# A nanobody at the strand and loop surface of a C39 peptidase

This site posed a problem of mixed chemistry. On the target, a peptidase C39 family protein from Chryseobacterium, the acidic E52 and E54 lay near nonpolar side chains such as I58, V119 and L121, alongside accessible strand backbone. A binder had to cover the nonpolar surface without stranding charged or hydrogen-bonding groups. All structures and binding effects described here were predicted by computation, and none is an experimental finding.

Target sequence: MLPTDYNKKRAYEIFKIFFQYHEPKKTIVEIDCENLDFITLHSILSSTFEIENEVGKINFDDLINCPLPAITFLHINGGRFVVIKEITGEYVTWNSPQYGEQKNSMNLFKKIYSGLILVPLVL

Starting nanobody (VHH) sequence: QVQLVESGGGLVQAGGSLRLSCAASGIDFDNYLMAWYRQDPGKQRALVARIGLFGDTKYDDSVKGRFTISRDNAKNTVHLQMNSLKPEDTAVYYCNARHFVTGQEYWGQGTQVTVSS

Computed backbone of the complex, before any changes:
């Protein structure tokens, strides 16, 4: 499998999960993804899917205000992009191709949260 | 204390140019979407141009190709280069900052742009 084929597959799976929460009826087509990183995910969501979005750093204490669904990077198993479904004062629920839907306490999530997040904009 | 201070407005002949500037203080500038809005008497403020955290832009159709928004995160400034100005561009122009997560917004006091025929 070529590296670009791996990145295309992983990006497709992330957006498939993202749209399960954002627009469940949306059909996800092949995605051109040279590198799996936040800048590329931001660009694809903006240009290919026409969803206004931003990537930035937000500290853990401000996550409760996060627009959802959101994409973050977790420091698990060498680093994984995941989709955040729900954030409460007690738990974070997230989903990834590798792990499926997971529910972490806020304390556990804080330990693995990278500080980087991609959010859809409500403008 | 958060401040957005616009400058660069004024009177100009049709076909001319102006460059609006907005200096921001009191915010974590890199985490704010920056925008220029205009307001006509009796109307709601309307988006003219917006620039995202990584420099991606959006323009109202009426200004595409004539106006350019830019940001300088080192100086905490956003600019609007306004070229080929028309009398219908006459309005008060406002700088806007919006936090990309919380949606917290701040507005400048506005700067008048007047384009004479």
């Amino acid at each position: 499998m070529l590296p670009t084929d791996y990145n295309k597959k992983r990006a497709y799976e992330i957006f498939k999960i993202f749209f399960q929460y954002h627009e469940p009826k949306k059909t996800i087509v092949e995605i051109d993804c040279e590198n799996l990183d936040f800048i590329t995910l931001h660009s694809i969501l903006s240009s290919t899917f026409e969803i206004e979005n931003e990537v930035g750093k937000i500290n853990f204490d401000d996550l409760i205000n996060c627009p959802l669904p959101a994409i973050t990077f977790l420091h698990i198993n060498g680093g994984r992009f995941v989709v955040i479904k729900e954030i409460t004062g007690e738990y974070v629920t997230w989903n990834s191709p590798q792990y499926g839907e997971q529910k972490n306490s806020m304390n556990l999530f804080k330990k693995i949260y990278s500080g980087l997040i991609l959010v859809p904009l409500v403008l | 204390q958060v401040q957005l201070v616009e400058s660069g407005g004024g009177l100009v002949q049709a076909g001319g140019s102006l460059r609006l500037s907005c200096a921001a203080s009191g915010i974590d500038f890199d985490n704010y979407l920056m925008a220029w809005y205009r307001q006509d008497p009796g109307k709601q403020r309307a988006l003219v141009a917006r620039i995202g955290l990584f420099g991606d832009t959006k323009y109202d159709d009426s200004v595409k190709g004539r106006f350019t928004i830019s940001r300088d995160n080192a100086k905490n400034t956003v600019h609007l280069q306004m070229n080929s100005l028309k009398p219908e561009d006459t309005a008060v122009y406002y700088c806007n900052a919006r936090h990309f997560v919380t949606g917290q917004e701040y507005w400048g006091q506005g700067t008048q742009v007047t384009v004479s025929s």

Residues are numbered sequentially along each chain, without an antibody numbering scheme. Each variant was built on and compared with the reference, the best design up to that point, beginning with the starting nanobody.

## The loops facing the E54–K57 strand

The N31Y/L33R/F100Y variant was predicted to bind the target far worse. In the reference, CDR1 residue N31 hydrogen-bonded to the backbone of target K57, and nearby L33 lay against target E54 and L121. F100 in CDR3 covered target E54, V55, G56, I117 and V119. The variant could not be placed reliably on the target. All three side chains had grown, so crowding was plausible, but no single mutation could be blamed.

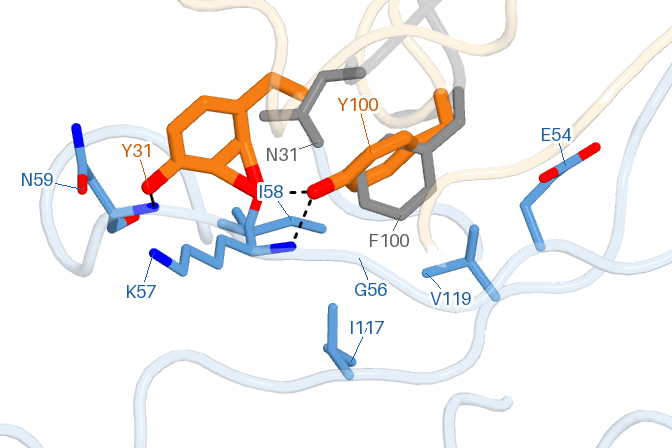
F100Y and N31Y near target E54, G56, K57 and V119, with old side chains in gray, new ones in orange and target residues in blue. Only one of the repeated predictions is pictured each time, with dashes for its possible hydrogen bonds; some don't hold up in repeat predictions, and the text doesn't count them.

The predicted effect of T57A on binding was roughly neutral. Neither threonine nor alanine at this CDR2 position kept up a contact with the target, which probably explained the indifference. The reference was retained.

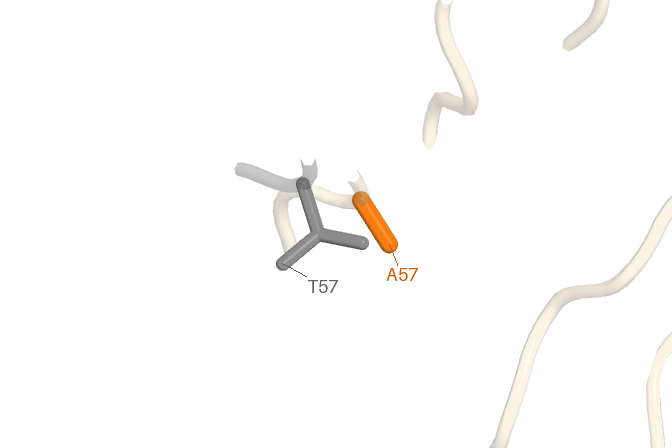
T57A, with no target residue close enough to be drawn.

With L33Y/G52S/F100Q, binding was expected to fall far below that of the reference. The variant put a bulky ring at binder position 33, added a side chain where G52 in CDR2 had only grazed target E54, and exchanged the F100 ring for a polar amide. No dependable binding arrangement emerged, and the three effects could not be separated.

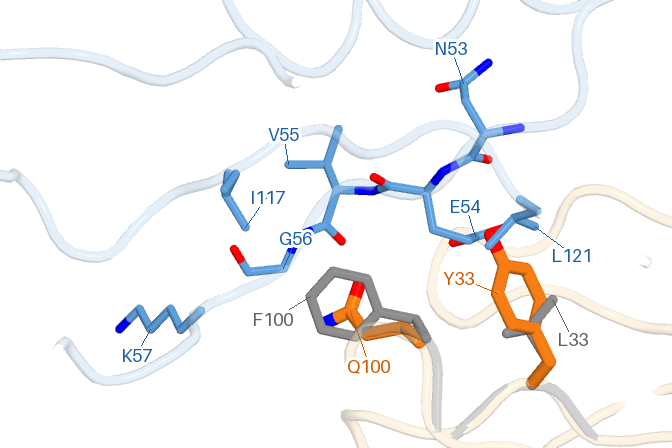
F100Q and L33Y laid onto the earlier design's pose, near target E54, V55, G56, I117 and L121.

Next came L53N/F54H/G103K, which was predicted to bind more strongly than the reference. In CDR2, binder N53 preserved the leucine's backbone hydrogen bond and packing with target E54, and added a hydrogen bond to the backbone of target V55. Binder H54 rested on target I39 and V55 as the phenylalanine had, while also hydrogen-bonding to target E54. In CDR3, K103 brushed target V122, where glycine had made no lasting contact. The unchanged binder D56 gained a hydrogen bond to target H42.

Adding polar partners while keeping the packing plausibly suited this partly polar surface, although the gain belonged to the three mutations as a set. This variant became the reference.

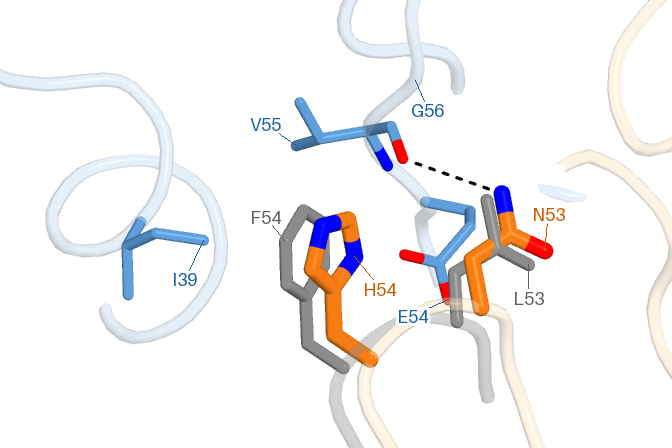
F54H and L53N beside target I39, E54, V55 and G56.

Carrying N31W/R50G/T102M, the binder formed a modelled interaction far weaker than that of the new reference. W31 lay on target G56 and K57 but lacked the asparagine's backbone hydrogen bond. Removing R50 from CDR2 abolished its salt bridge to target E52, and binder R98 lost its hydrogen bond to the backbone of target V122. Binder M102 reached target D62 as well as N65, and binder V101 picked up target V119. The extra packing apparently did not repay the lost polar contacts.

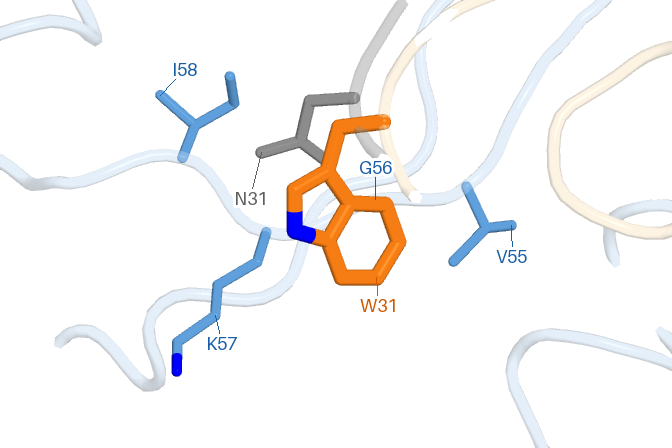
N31W beside target V55, G56, K57 and I58.

The N31D variant probably bound worse, according to the prediction. Aspartate barely reached target K57, and the backbone hydrogen bond disappeared. Binder N53 also stopped packing against target E54, and binder K58 lost its salt bridge to target E52. Aspartate is about the size of asparagine but lacks its amide hydrogen-bond donor, which suggested that this bond mattered more than placing a negative charge near the target's lysine.

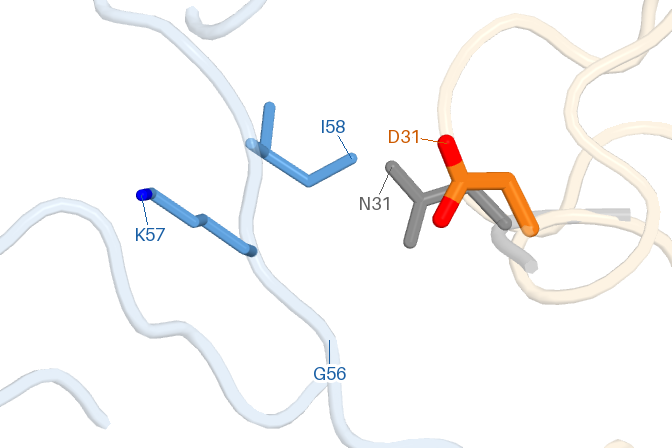
N31D near target G56, K57 and I58.

## CDR3 and the surface around I58 and L121

The computed effect of H99V on binding was strongly negative. H99 in CDR3 had made only glancing contact with target I58, yet the valine variant had no trustworthy pose. So small a contact did not explain the loss. The histidine may have helped shape the loop that presented binder F100 and V101.

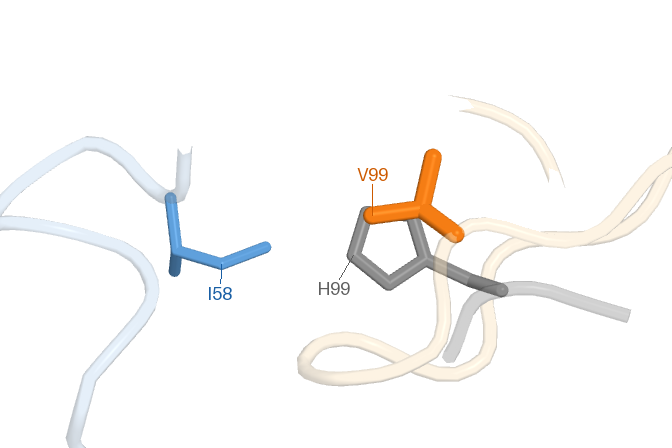
H99V near target I58.

With L33F, binding was expected to decrease sharply relative to the reference. Leucine had fitted against the target surface at L121, whereas phenylalanine left the complex without a well-defined arrangement. This single mutation kept the position nonpolar, so size or shape was the likely problem. The same reading fitted the earlier variants carrying arginine or tyrosine here.

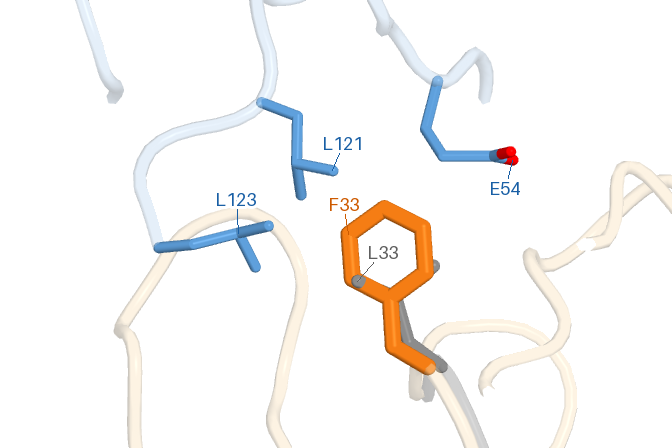
L33F beside target E54, L121 and L123.

The Q104V binder was predicted to bind more strongly than the reference. Neither side chain at this CDR3 position had a persistent target contact, but the interface shifted. Binder N31 gained packing on target I58, and binder K103 gained a hydrogen bond to the backbone of target N65. In exchange, binder N53 lost its packing on target E54, binder K58 its salt bridge to target E52, and binder T102 its contact with target N65.

The benefit was presumably indirect, perhaps because a β-branched valine favors an extended backbone and altered how CDR3 sat. Q104V was carried forward into the reference.

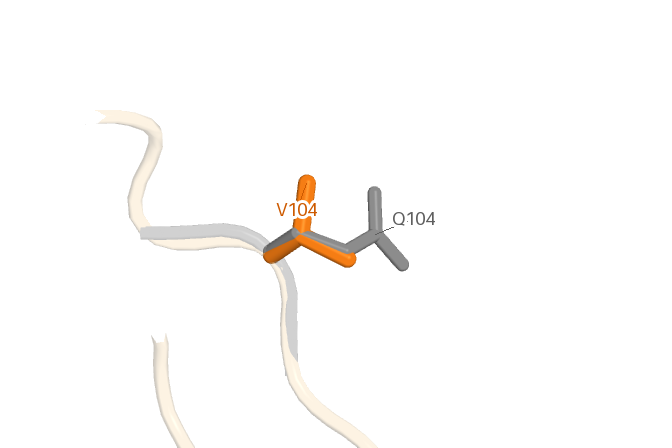
Q104V, with no target residue near enough to be drawn.

## CDR2 beside E54

Carrying L33Q/G52K/R98V, the binder made a predicted interaction far weaker than that of the reference. The mutations put a polar group where L33 met target L121, introduced a long side chain next to target E54, and removed the arginine that hydrogen-bonded to the backbone of target V122. No credible pose remained to show which change mattered most.

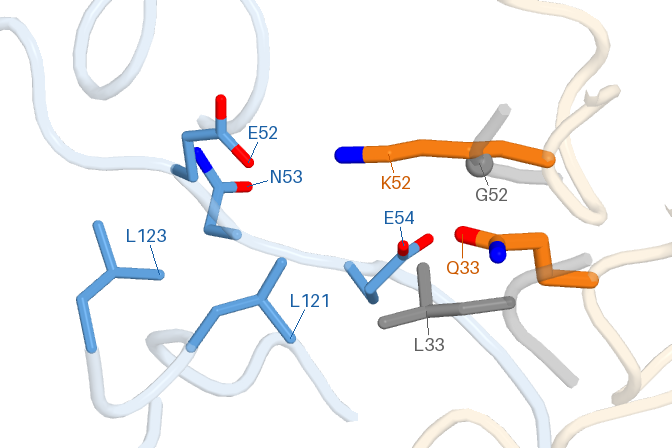
G52K and L33Q near target E52, E54, L121 and L123.

The G52D variant was predicted to bind far worse. Where glycine had scarcely touched target E54, aspartate pressed against it and brought two negative charges together. Binder D56 lost its hydrogen bond to target H42, although binder R98 gained packing on target L123. Repulsion, crowding or both could have accounted for the result.

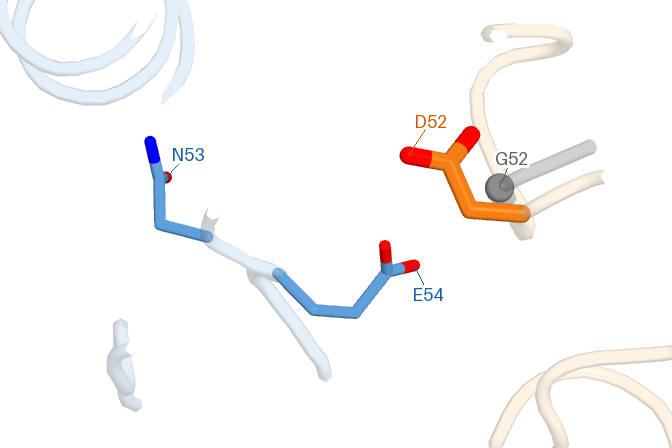
G52D beside target N53 and E54.

The modelled effect of G52R was strongly negative as well. Arginine might in principle have paired with target E54, but the variant found no reliable placement. Since both charges fared badly, repulsion alone could not explain this position. More likely there was little room for a side chain, or the loop needed glycine's backbone freedom, in keeping with the serine and lysine combinations too.

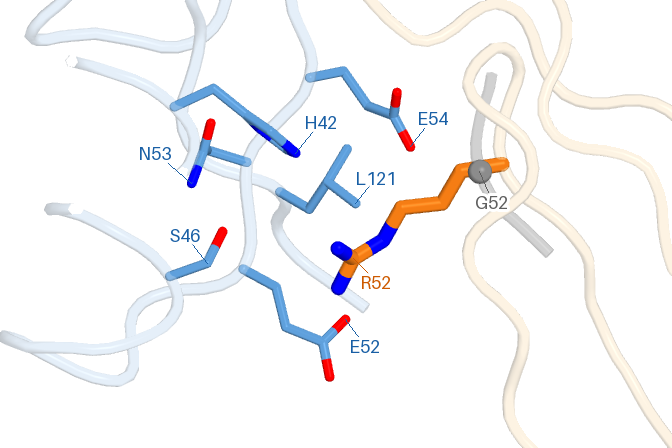
G52R near target H42, S46, E52, E54 and L121.

## Contacts from N65 across to H42

With the reversion K103G, binding was expected to decrease relative to the reference. K103 had hydrogen-bonded to the backbone of target N65 and lain against target V122, and glycine did neither. Packing was also lost between binder N31, R50 and T102 and target I58, L123 and D62, respectively. Binder N53 recovered its packing on target E54 and its bond to the V55 backbone, and binder K58 again paired with target E52, but this evidently did not compensate. The variant isolated a contribution from K103, at least alongside V104.

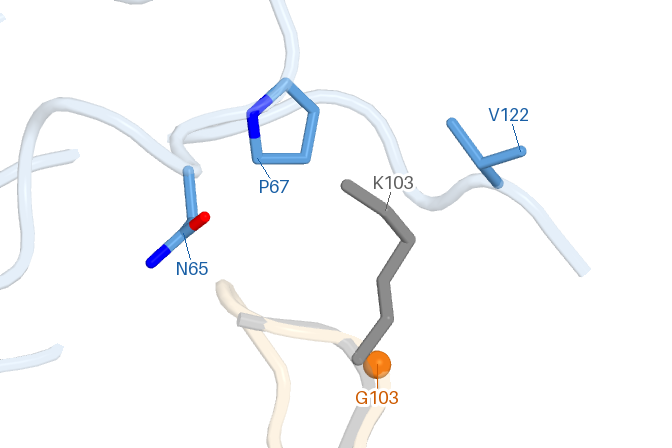
K103G near target N65, P67 and V122.

The F100D binder was predicted to bind far more weakly than the reference. F100 had spread across target E54, V55, G56, I58 and V119, and with aspartate no convincing complex was obtained. A short, charged side chain would probably have left that largely nonpolar patch uncovered while placing another acid near target E54.

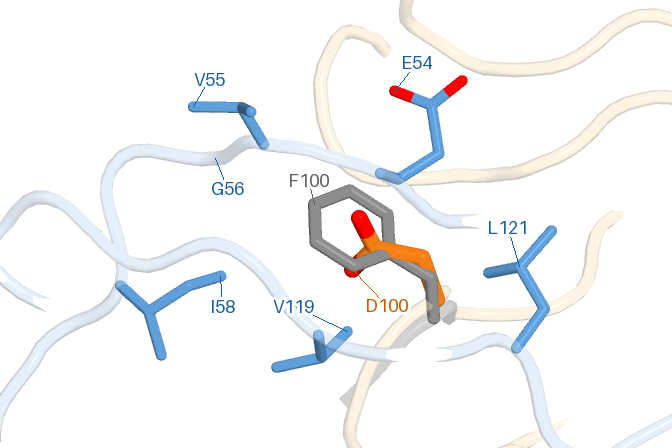
F100D laid onto the earlier design's pose, near target E54, V55, G56, I58 and V119.

Carrying D56G, the binder formed a computed interaction weaker than that of the reference. The hydrogen bond from this CDR2 aspartate to target H42 vanished, and glycine offered no substitute. Binder K58 regained its salt bridge to target E52 without rescuing the variant. The aspartate therefore appeared useful, despite having sat close to the like charge of target E54 in the starting design.

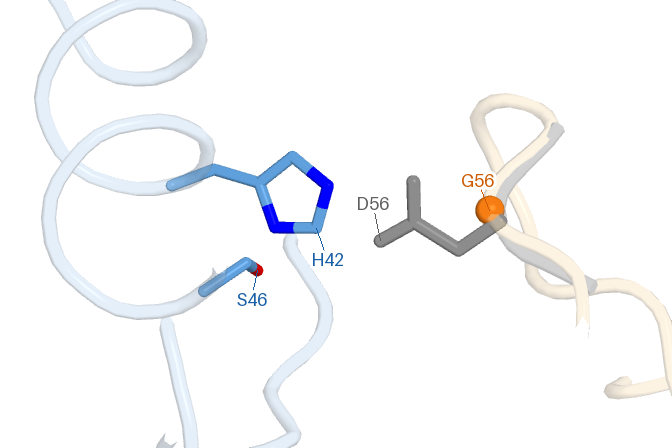
D56G near target H42 and S46.

The F100Y variant was predicted to bind worse. Tyrosine remained against target E54 and touched L121, but gave up the phenylalanine's contacts with target V55, G56, I58 and V119. The added hydroxyl seemed to displace the ring from its nonpolar seat. The penalty was milder than for aspartate, consistent with an aromatic ring preserving part of the packing.

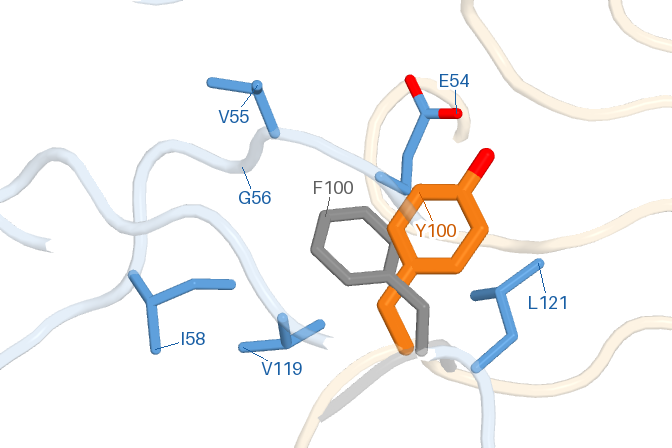
F100Y among target E54, V55, G56, I58, V119 and L121.

The predicted effect of N31R/G52D/D56E was strongly negative. The mutations replaced the binder amide that met target K57 and I58, put an acid beside target E54, and lengthened the partner of target H42. The binder's position could not be established. G52D had been very damaging alone, so little could be inferred about the other two mutations.

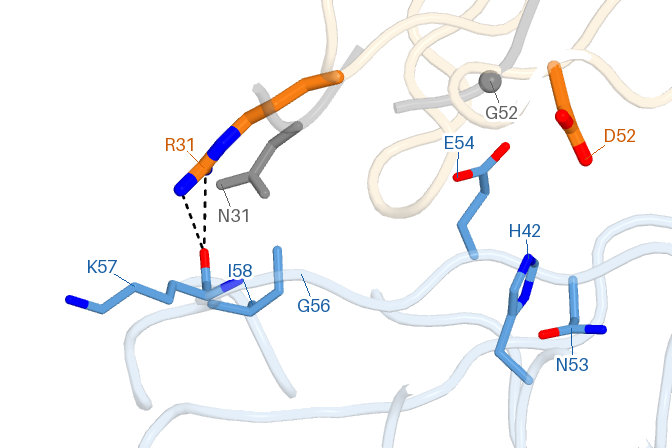
N31R and G52D near target H42, E54, G56, K57 and I58.

## What the site asked of a binder

The best design overall carried L53N/F54H/G103K/Q104V. It was predicted to bind far better than the starting nanobody, with moderate confidence in the modelled interface.

Final sequence: QVQLVESGGGLVQAGGSLRLSCAASGIDFDNYLMAWYRQDPGKQRALVARIGNHGDTKYDDSVKGRFTISRDNAKNTVHLQMNSLKPEDTAVYYCNARHFVTKVEYWGQGTQVTVSS

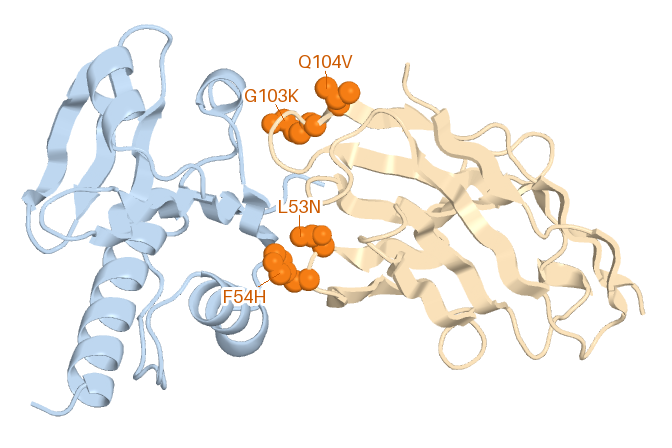
The whole final complex, with the target in pale blue, the binder in pale orange and side chains that differ from the start as orange spheres.

The predictions favored a closely fitted nonpolar center: binder F100 over the target's E54–G56 strand, I58 and V119, with leucine at position 33 against target L121. Binder V101 extended that packing to target C66, though it was never varied.

Around this center they favored specific polar partners, with binder N31 meeting the target K57 backbone, D56 meeting target H42, and K103 meeting the target N65 backbone. Binder N53 and H54 were favored at target E54, but only as part of a combination. Likewise, the contacts of binder R50 with target E52 and binder R98 with the target V122 backbone looked worth keeping, though neither was tested alone. The binder K58 salt bridge appeared dispensable.

Residues with little or no contact also counted, as the predictions preferred glycine at binder position 52, histidine at 99 and valine at 104. They argued against extra bulk at 33, a side chain of either charge at 52, an acid at 31, and a hydroxyl or acid at 100.